Scientist: The target is the thiamine biosynthesis protein ThiS from Coprobacter secundus, or possibly one domain of it: MKTITLNHQEMQIQEDCTLARLLEDKGLNGGGIAAAVNNRVIPRKDWDVTLLNDNDKVTVIRATCGG

The starting design is this minibinder: SLEEEIRKMILRPILELFRRFMEALAEEEELDPEEFFETFMEFFLEFAEEQIEEELEANNMPDLDPEAIMEELKKLIEEAFEEFKKKLKKKKQ

Modelled complex:
């Protein structure tokens, strides 16, 4: 298990967790979402190949309200 | 002053992250900035408030008012959005 933060909240993830998997598990994989790892914005096309490492800081910001 | 320099040190990375998120939302998500800005700013400011409090604590600056720093950030964000809109209009023209 690895430990990361998501918007300042610590959580545990599996060893092979990608950004795409994290966002899907949290229901944050819809449109109008921007994500960064360690203050680097990760384009949506790269979410599924971005492996999360221990102590990574993940920031996710929503730009749409369920629409 | 020292307080002002610390405010700039805290705000500069936050504002840079705001700009990069805005670019990603407009370009890669194909969202109209006019339509998404209010919602994005609301969620981003929630994140930013926690980030500012963490930075003040980490720098042993508990006497600095986070609310004042948030108001300064709001002004900078609004300015950055207006500049971004001007850039997008020039690209479309």
């Amino acid at each position: 298990m690895k430990t990361i933060t998501l918007n300042h909240q610590e959580m545990q993830i599996q060893e092979d967790c990608t950004l795409a998997r994290l966002l899907e598990d949290k229901g944050l994989n819809g449109g109008g979402i921007a994500a960064a790892v360690n203050n680097r914005v990760i384009p949506r096309k790269d979410w599924d190949v971005t492996l999360l490492n221990d102590n990574d800081k993940v920031t996710v910001i929503r730009a749409t309200c369920g629409g | 002053s020292l307080e002002e320099e610390i405010r700039k040190m805290i705000l500069r990375p936050i504002l840079e992250l705001f700009r990069r998120f805005m670019e990603a939302l407009a370009e890669e998500e194909e969202l109209d900035p006019e339509e998404f800005f209010e919602t994005f700013m609301e969620f981003f400011l929630e994140f930013a408030e926690e980030q500012i409090e963490e930075e003040l604590e980490a720098n042993n600056m508990p006497d600095l008012d986070p609310e004042a720093i948030m108001e300064e950030l709001k002004k900078l964000i609004e300015e950055a959005f207006e500049e971004f809109k001007k850039k997008l209009k020039k690209k479309k023209q």

How does it sit?

Colleague: All structures and binding outcomes here come from computer prediction, not laboratory measurement. Two binder helices lie against the target's strands. On the first, Phe21 covers the target's Ala34, Ala35, Ala36, Val41, Thr59 and Ile61. The second brings Phe40, Phe44 and Phe47 to the target's Ile61. Toward the edges, the binder makes polar contacts with the target's Arg44, His8 and Lys57.

Scientist: Take the swaps E29D and F44M. The binder's loop residue Glu29 forms a salt bridge with the target's Arg44 and a hydrogen bond to its Gly32 backbone, while Phe44 rests on Ile61. What happens?

Colleague: The pair is predicted to impair binding severely, leaving no reliable placement on the target. The shorter aspartate may not reach both partners, or flexible methionine may be a poor substitute for the ring.

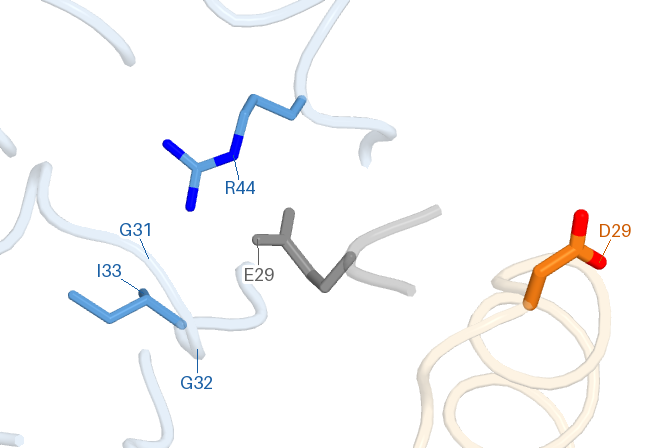
E29D overlaid on the earlier pose near the target's Gly32 and Arg44, with the old side chain gray, the new one orange and target residues blue. Here and below, any dashes link polar atoms that lie close in one sampled model; the text counts only contacts that most of the models share.

Scientist: What about F47H with E54Y? Both old residues, on the second helix, touch the target's His8, and Phe47 also meets Thr59 and Ile61.

Colleague: That is a far poorer predicted binder, with no dependable pose. Histidine may be too polar beside the target's Ile61, though the tyrosine could also be responsible.

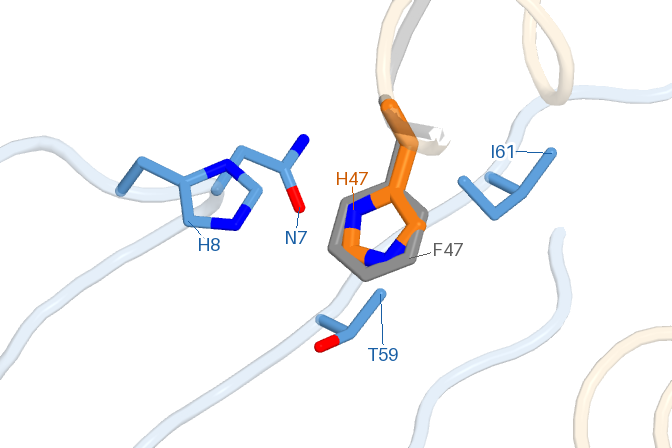
F47H overlaid on the earlier pose by the target's His8, Thr59 and Ile61.

Scientist: And L17M with F43Y? Leu17, on the first helix, lies against the target's Asn39, and Phe43, on the second, against its Arg62.

Colleague: They are predicted to be deleterious. Both new residues keep those partners, and the binder's Glu28 gains a salt bridge to the target's Arg44. But Glu28 leaves the target's Pro43, Phe21 leaves its Thr59, and Phe47 leaves its His8. Looser packing may outweigh the new charge pair.

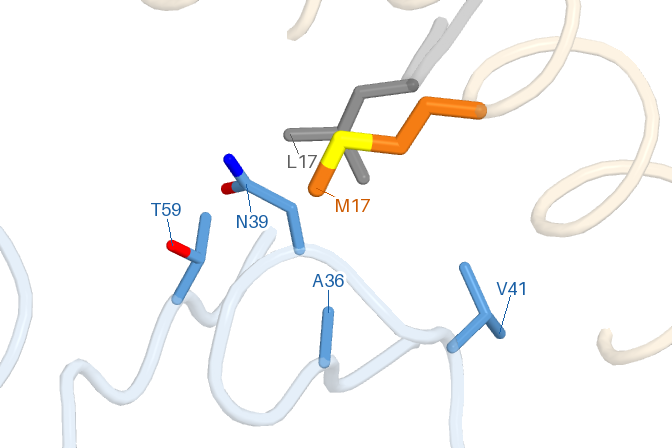
L17M beside the target's Ala36, Asn39 and Val41.

Scientist: Suppose we combine L17N, T39E and F47S. Leu17 and Phe47 have the contacts we discussed, and Thr39, on the second helix, touches the target's Ala63 and Thr64.

Colleague: Expect a much weaker binder, whose position is uncertain. Serine removes the ring over the target's Thr59 and Ile61, and the other swaps add polarity, so lost nonpolar contact is a plausible cause.

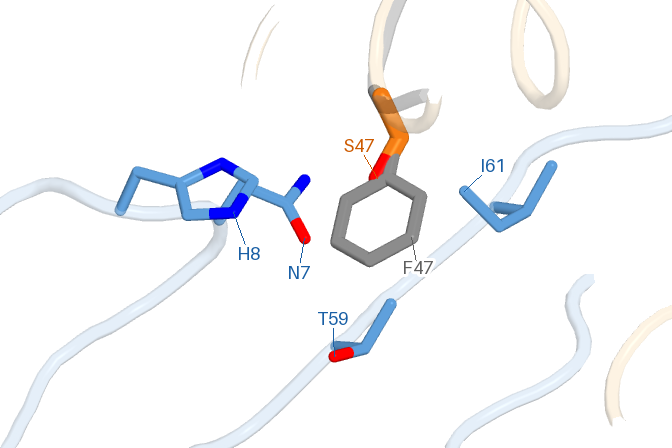
F47S overlaid on the earlier pose near the target's His8, Thr59 and Ile61.

Scientist: How about L25M, E29D and F43Y? Leu25, on the first helix, nestles against the target's Gly32, Ile33, Ala34 and Ala63. Glu29 holds its Arg44, and Phe43 meets its Arg62.

Colleague: These are predicted to destabilize the complex greatly, and no clear pose emerges. E29D and F43Y have each appeared in another poorer design, but never alone, so the blame can't be assigned.

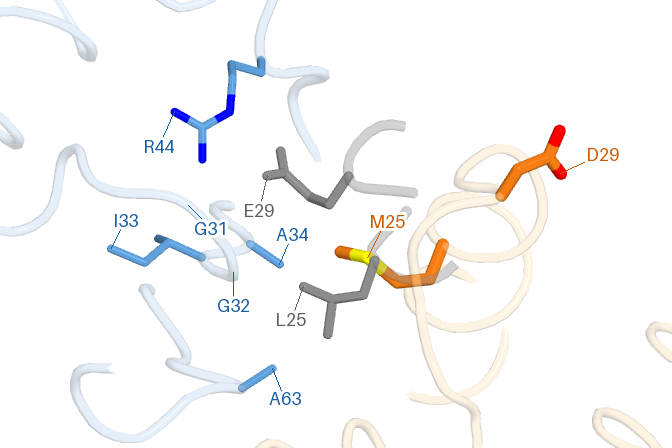
L25M and E29D overlaid on the earlier pose near the target's Gly32, Ala34, Arg44 and Ala63.

Scientist: Consider E29G, L31V and F40L. Besides Glu29's polar links, the loop residue Leu31 grazes the target's Gly32, Ala63 and Thr64, and Phe40 covers its Ile61 and Ala63.

Colleague: This is a poorer predicted binder, and it shifts on the target. Gly29 makes no lasting contact, Val31 only brushes Gly32 and Ala63, and Leu40 keeps just Ile61. The binder's Glu28 takes over both of Glu29's links, and Phe43 reaches the target's Thr59, but Thr39 loses Ala63 and Thr64. Reduced packing around the target's Ala63 may be the cost.

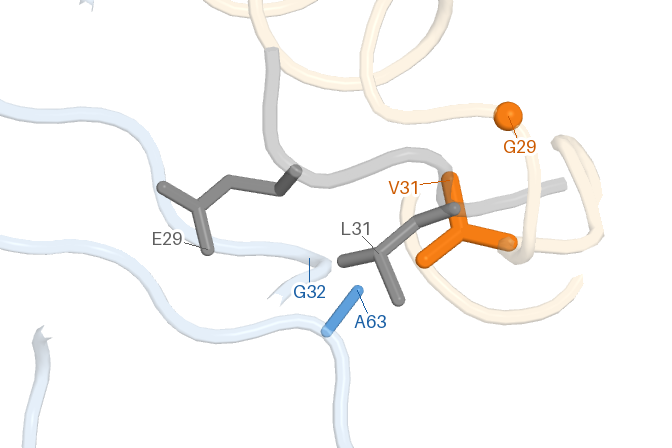
E29G and L31V near the target's Gly32 and Ala63, with the old binder overlaid on the new pose.

Scientist: What if L17V and F44I replace the residues touching the target's Asn39 and Ile61?

Colleague: Predicted binding is badly impaired, with no trustworthy arrangement. Both replacements are smaller and branch close to the backbone, which suits helices less well and could leave gaps.

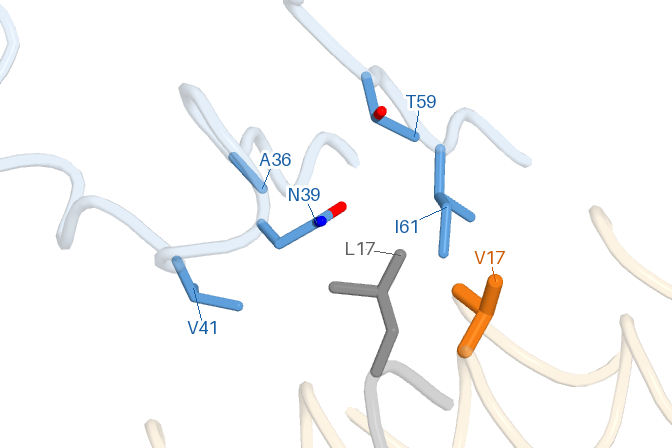
L17V near the target's Ala36, Asn39 and Val41.

Scientist: And F21K with T39M? Phe21 spans the target's strands, while Thr39 sits by its Ala63 and Thr64.

Colleague: The combination is predicted to be strongly deleterious, and the binder finds no definite seat. Lysine would put a charge on a largely nonpolar surface, the likelier problem, although the methionine's effect is unknown.

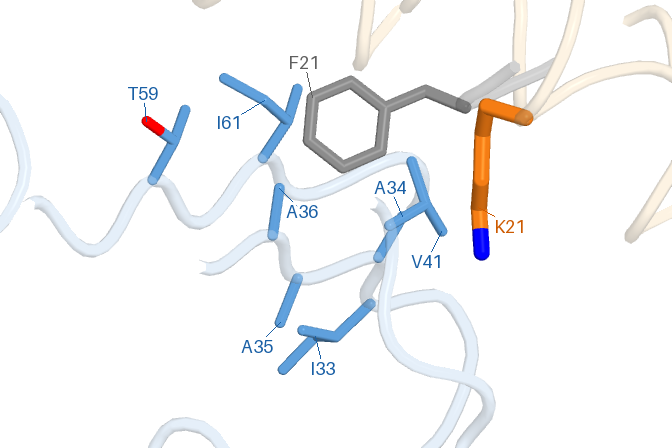
F21K overlaid on the earlier pose across the target's Ala34, Ala36, Val41 and Ile61.

Scientist: How do L17G, Q51M and E54N fare? Leu17 meets the target's Asn39. On the second helix, Gln51 hydrogen-bonds to the target's His8 and Lys57, and Glu54 leans on His8.

Colleague: They give a far poorer predicted binder with an unresolved pose. Glycine removes a side chain and tends to loosen helices, while methionine cannot reproduce glutamine's hydrogen bonding. Either could matter.

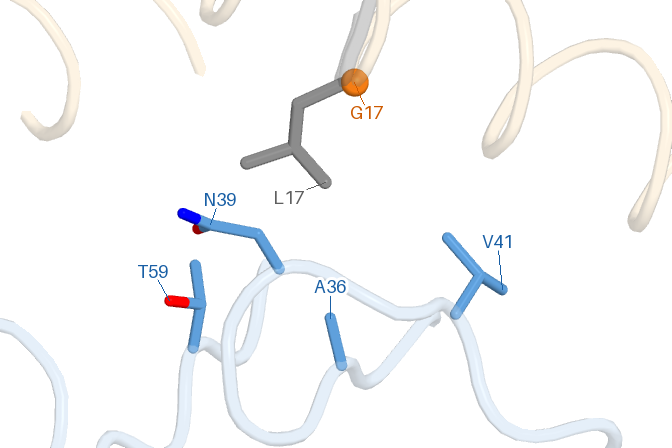
L17G overlaid on the earlier pose near the target's Asn39 and Val41.

Scientist: Take E28M and F43M. The loop residue Glu28 touches the target's Pro43, and Phe43 lies along its Arg62.

Colleague: That design is expected to be a much weaker binder, without a convincing pose. An aromatic face may suit arginine better than methionine does, and removing an acid near the target's Arg44 may also hurt.

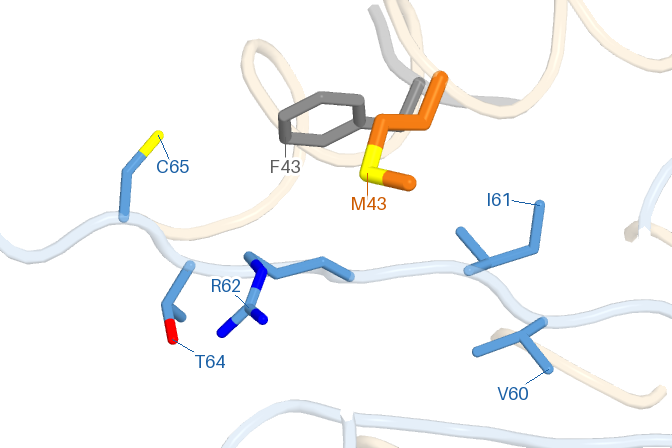
F43M near the target's Ile61, Arg62 and Thr64.

Scientist: What about L25R and F44W, where leucine fits against the target's Gly32 to Ala34 stretch and phenylalanine against its Ile61?

Colleague: They are predicted to destabilize the complex sharply, leaving the placement in doubt. Arginine brings a long, charged chain to a nonpolar contact, and tryptophan may crowd its neighbours.

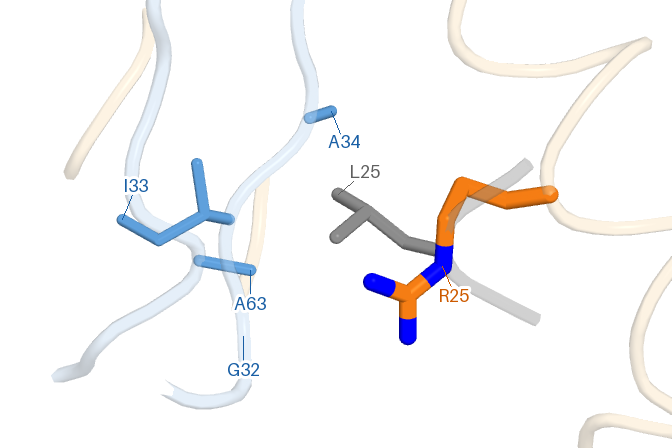
L25R against the target's Gly32, Ile33, Ala34 and Ala63.

Scientist: And F21L with F47Y? Both old rings touch the target's Thr59 and Ile61, with Phe21 extending to its alanines and Val41, and Phe47 to its His8.

Colleague: This pair is predicted to improve binding, and it becomes the working design in place of the starting one. Leu21 covers less, keeping the target's Ala34, Ala35 and Val41. Tyr47 retains the old ring's contacts, adds the target's Asn7 and hydrogen-bonds to its Thr59. Keeping the ring while adding a polar tip may explain the gain, though leucine could contribute too.

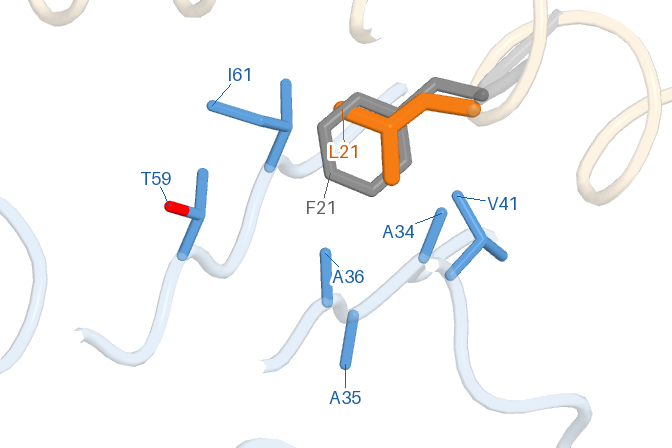
F21L facing the target's Ala34, Ala35, Val41 and Ile61.

Scientist: From there, what do P13M and E50I do? Pro13, in the first helix, has no persistent target contact. Glu50, in the second, touches and hydrogen-bonds to the target's His8.

Colleague: Together they are predicted to be beneficial, and both join the working design. Met13 just brushes the target's Asn39, and Ile50 stays against His8 without the hydrogen bond. Replacing proline may steady the helix, or a nonpolar neighbour may suit the histidine ring.

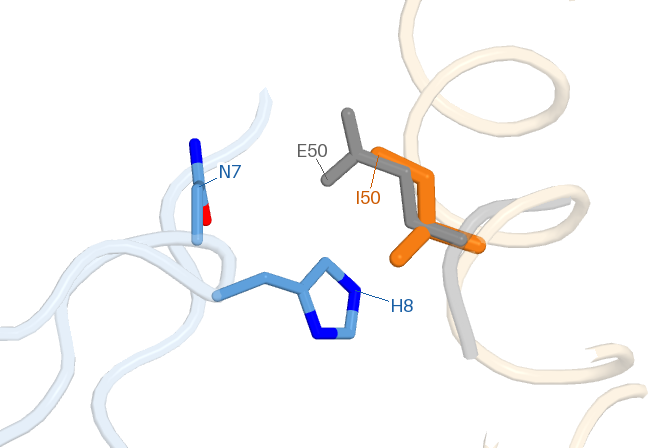
E50I beside the target's Asn7 and His8.

Scientist: Now take L17T and F44V, again at the contacts with the target's Asn39 and Ile61.

Colleague: Binding is predicted to be heavily impaired, and no pose is credible. As with L17V and F44I, smaller branched residues may underfill the interface and weaken the helices.

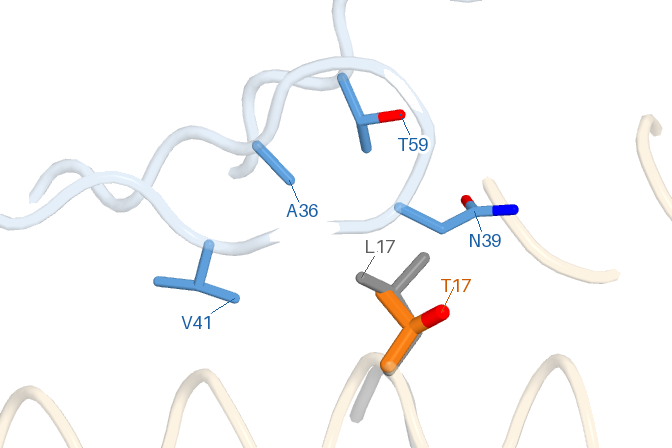
L17T overlaid on the earlier pose near the target's Asn39 and Val41.

Scientist: What of L25R with F36E? Leu25 and the second helix's Phe36 both touch the target's Ala63.

Colleague: The result is a much poorer predicted binder that doesn't settle into place. Both designs containing Arg25 fare badly, which suggests charge is unwelcome there, but Glu36 adds a charge too.

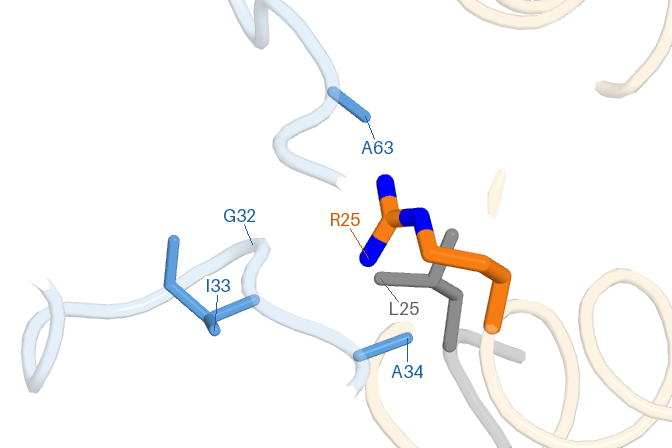
L25R near the target's Ile33, Ala34 and Ala63.

Scientist: Consider R20Q, I50Q and A68S. Arg20, on the first helix, rests on the target's Val41, and Ile50 on its His8. Ala68, on the third helix, makes no regular contact.

Colleague: These are predicted to be highly deleterious relative to the working design. Yet both glutamines keep their partners and add hydrogen bonds, Gln20 to the Val41 backbone and Gln50 to His8, while Ser68 stays out of the interface. The contacts don't explain the loss.

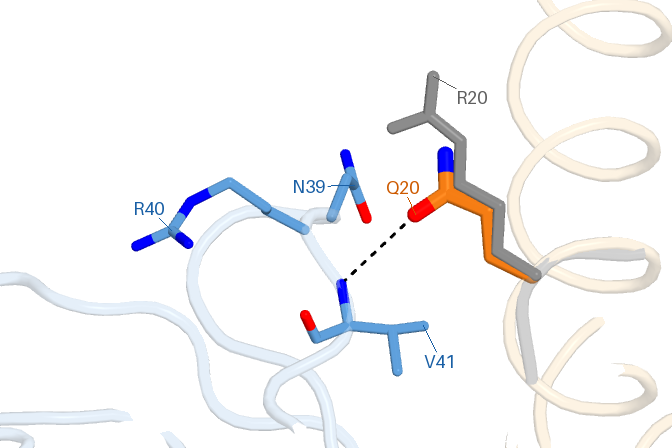
R20Q beside the target's Asn39, Arg40 and Val41.

Scientist: And P33L, F36N and Q51E, all on the second helix? Pro33 has no stable target contact, Phe36 touches the target's Ala63, and Gln51 now hydrogen-bonds only to its Lys57.

Colleague: This design is expected to be a stronger binder, so all three swaps are kept. Leu33 remains off the target, and Asn36 still meets Ala63. Glu51 forms a salt bridge with Lys57 and a hydrogen bond to His8. The binder's Leu31 also settles against the target's Gly32, while Leu21 loses Ala35. The charge pair is a plausible reason, though its effect isn't isolated.

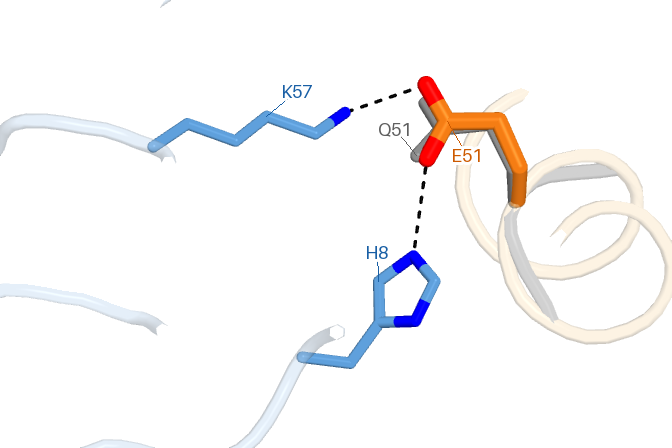
Q51E beside the target's His8 and Lys57.

Scientist: Which design is best overall?

Colleague: That last one, carrying P13M, F21L, P33L, F36N, F47Y, E50I and Q51E. It is a far better predicted binder than the start, with a confidently modelled interface. Its sequence is: SLEEEIRKMILRMILELFRRLMEALAEEEELDLEENFETFMEFFLEYAEIEIEEELEANNMPDLDPEAIMEELKKLIEEAFEEFKKKLKKKKQ

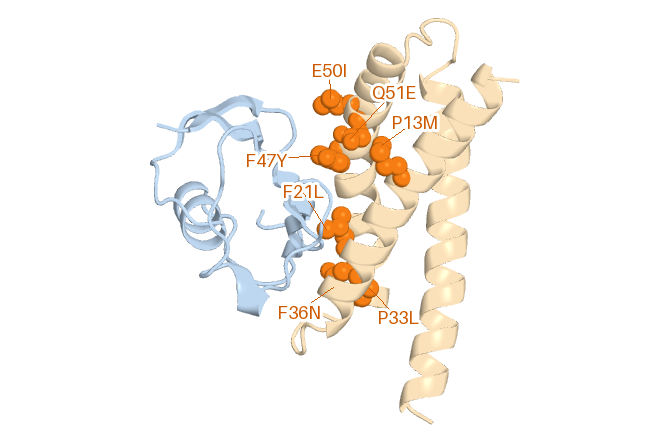
The final complex, with the target pale blue, the binder pale orange and side chains differing from the start as orange spheres.

Scientist: So what does this target want from a binder?

Colleague: The predictions favor a nonpolar centre, with the binder's Leu21 and Leu25 on the target's Ala34 region, Phe40 and Phe44 on its Ile61, and Phe43 along its Arg62. They favor tyrosine at binder position 47, offering both a ring and a hydrogen bond to the target's Thr59. Around the rim, they favor Leu17 by the target's Asn39, Arg20 on its Val41, Thr39 by its Ala63 and Ile50 against its His8.

Acidic side chains suit the target's positive charges. The binder's Glu51 pairs with Lys57, and in the final model Glu28, rather than Glu29, holds Arg44 and the Gly32 backbone.

The predictions argue against charges at binder positions 21 and 25, shrinking Leu17, replacing Phe44 or putting histidine or serine at 47, and extra hydrogen bonds alone don't ensure better predicted binding. Since every design combines swaps, each single-position preference remains an inference.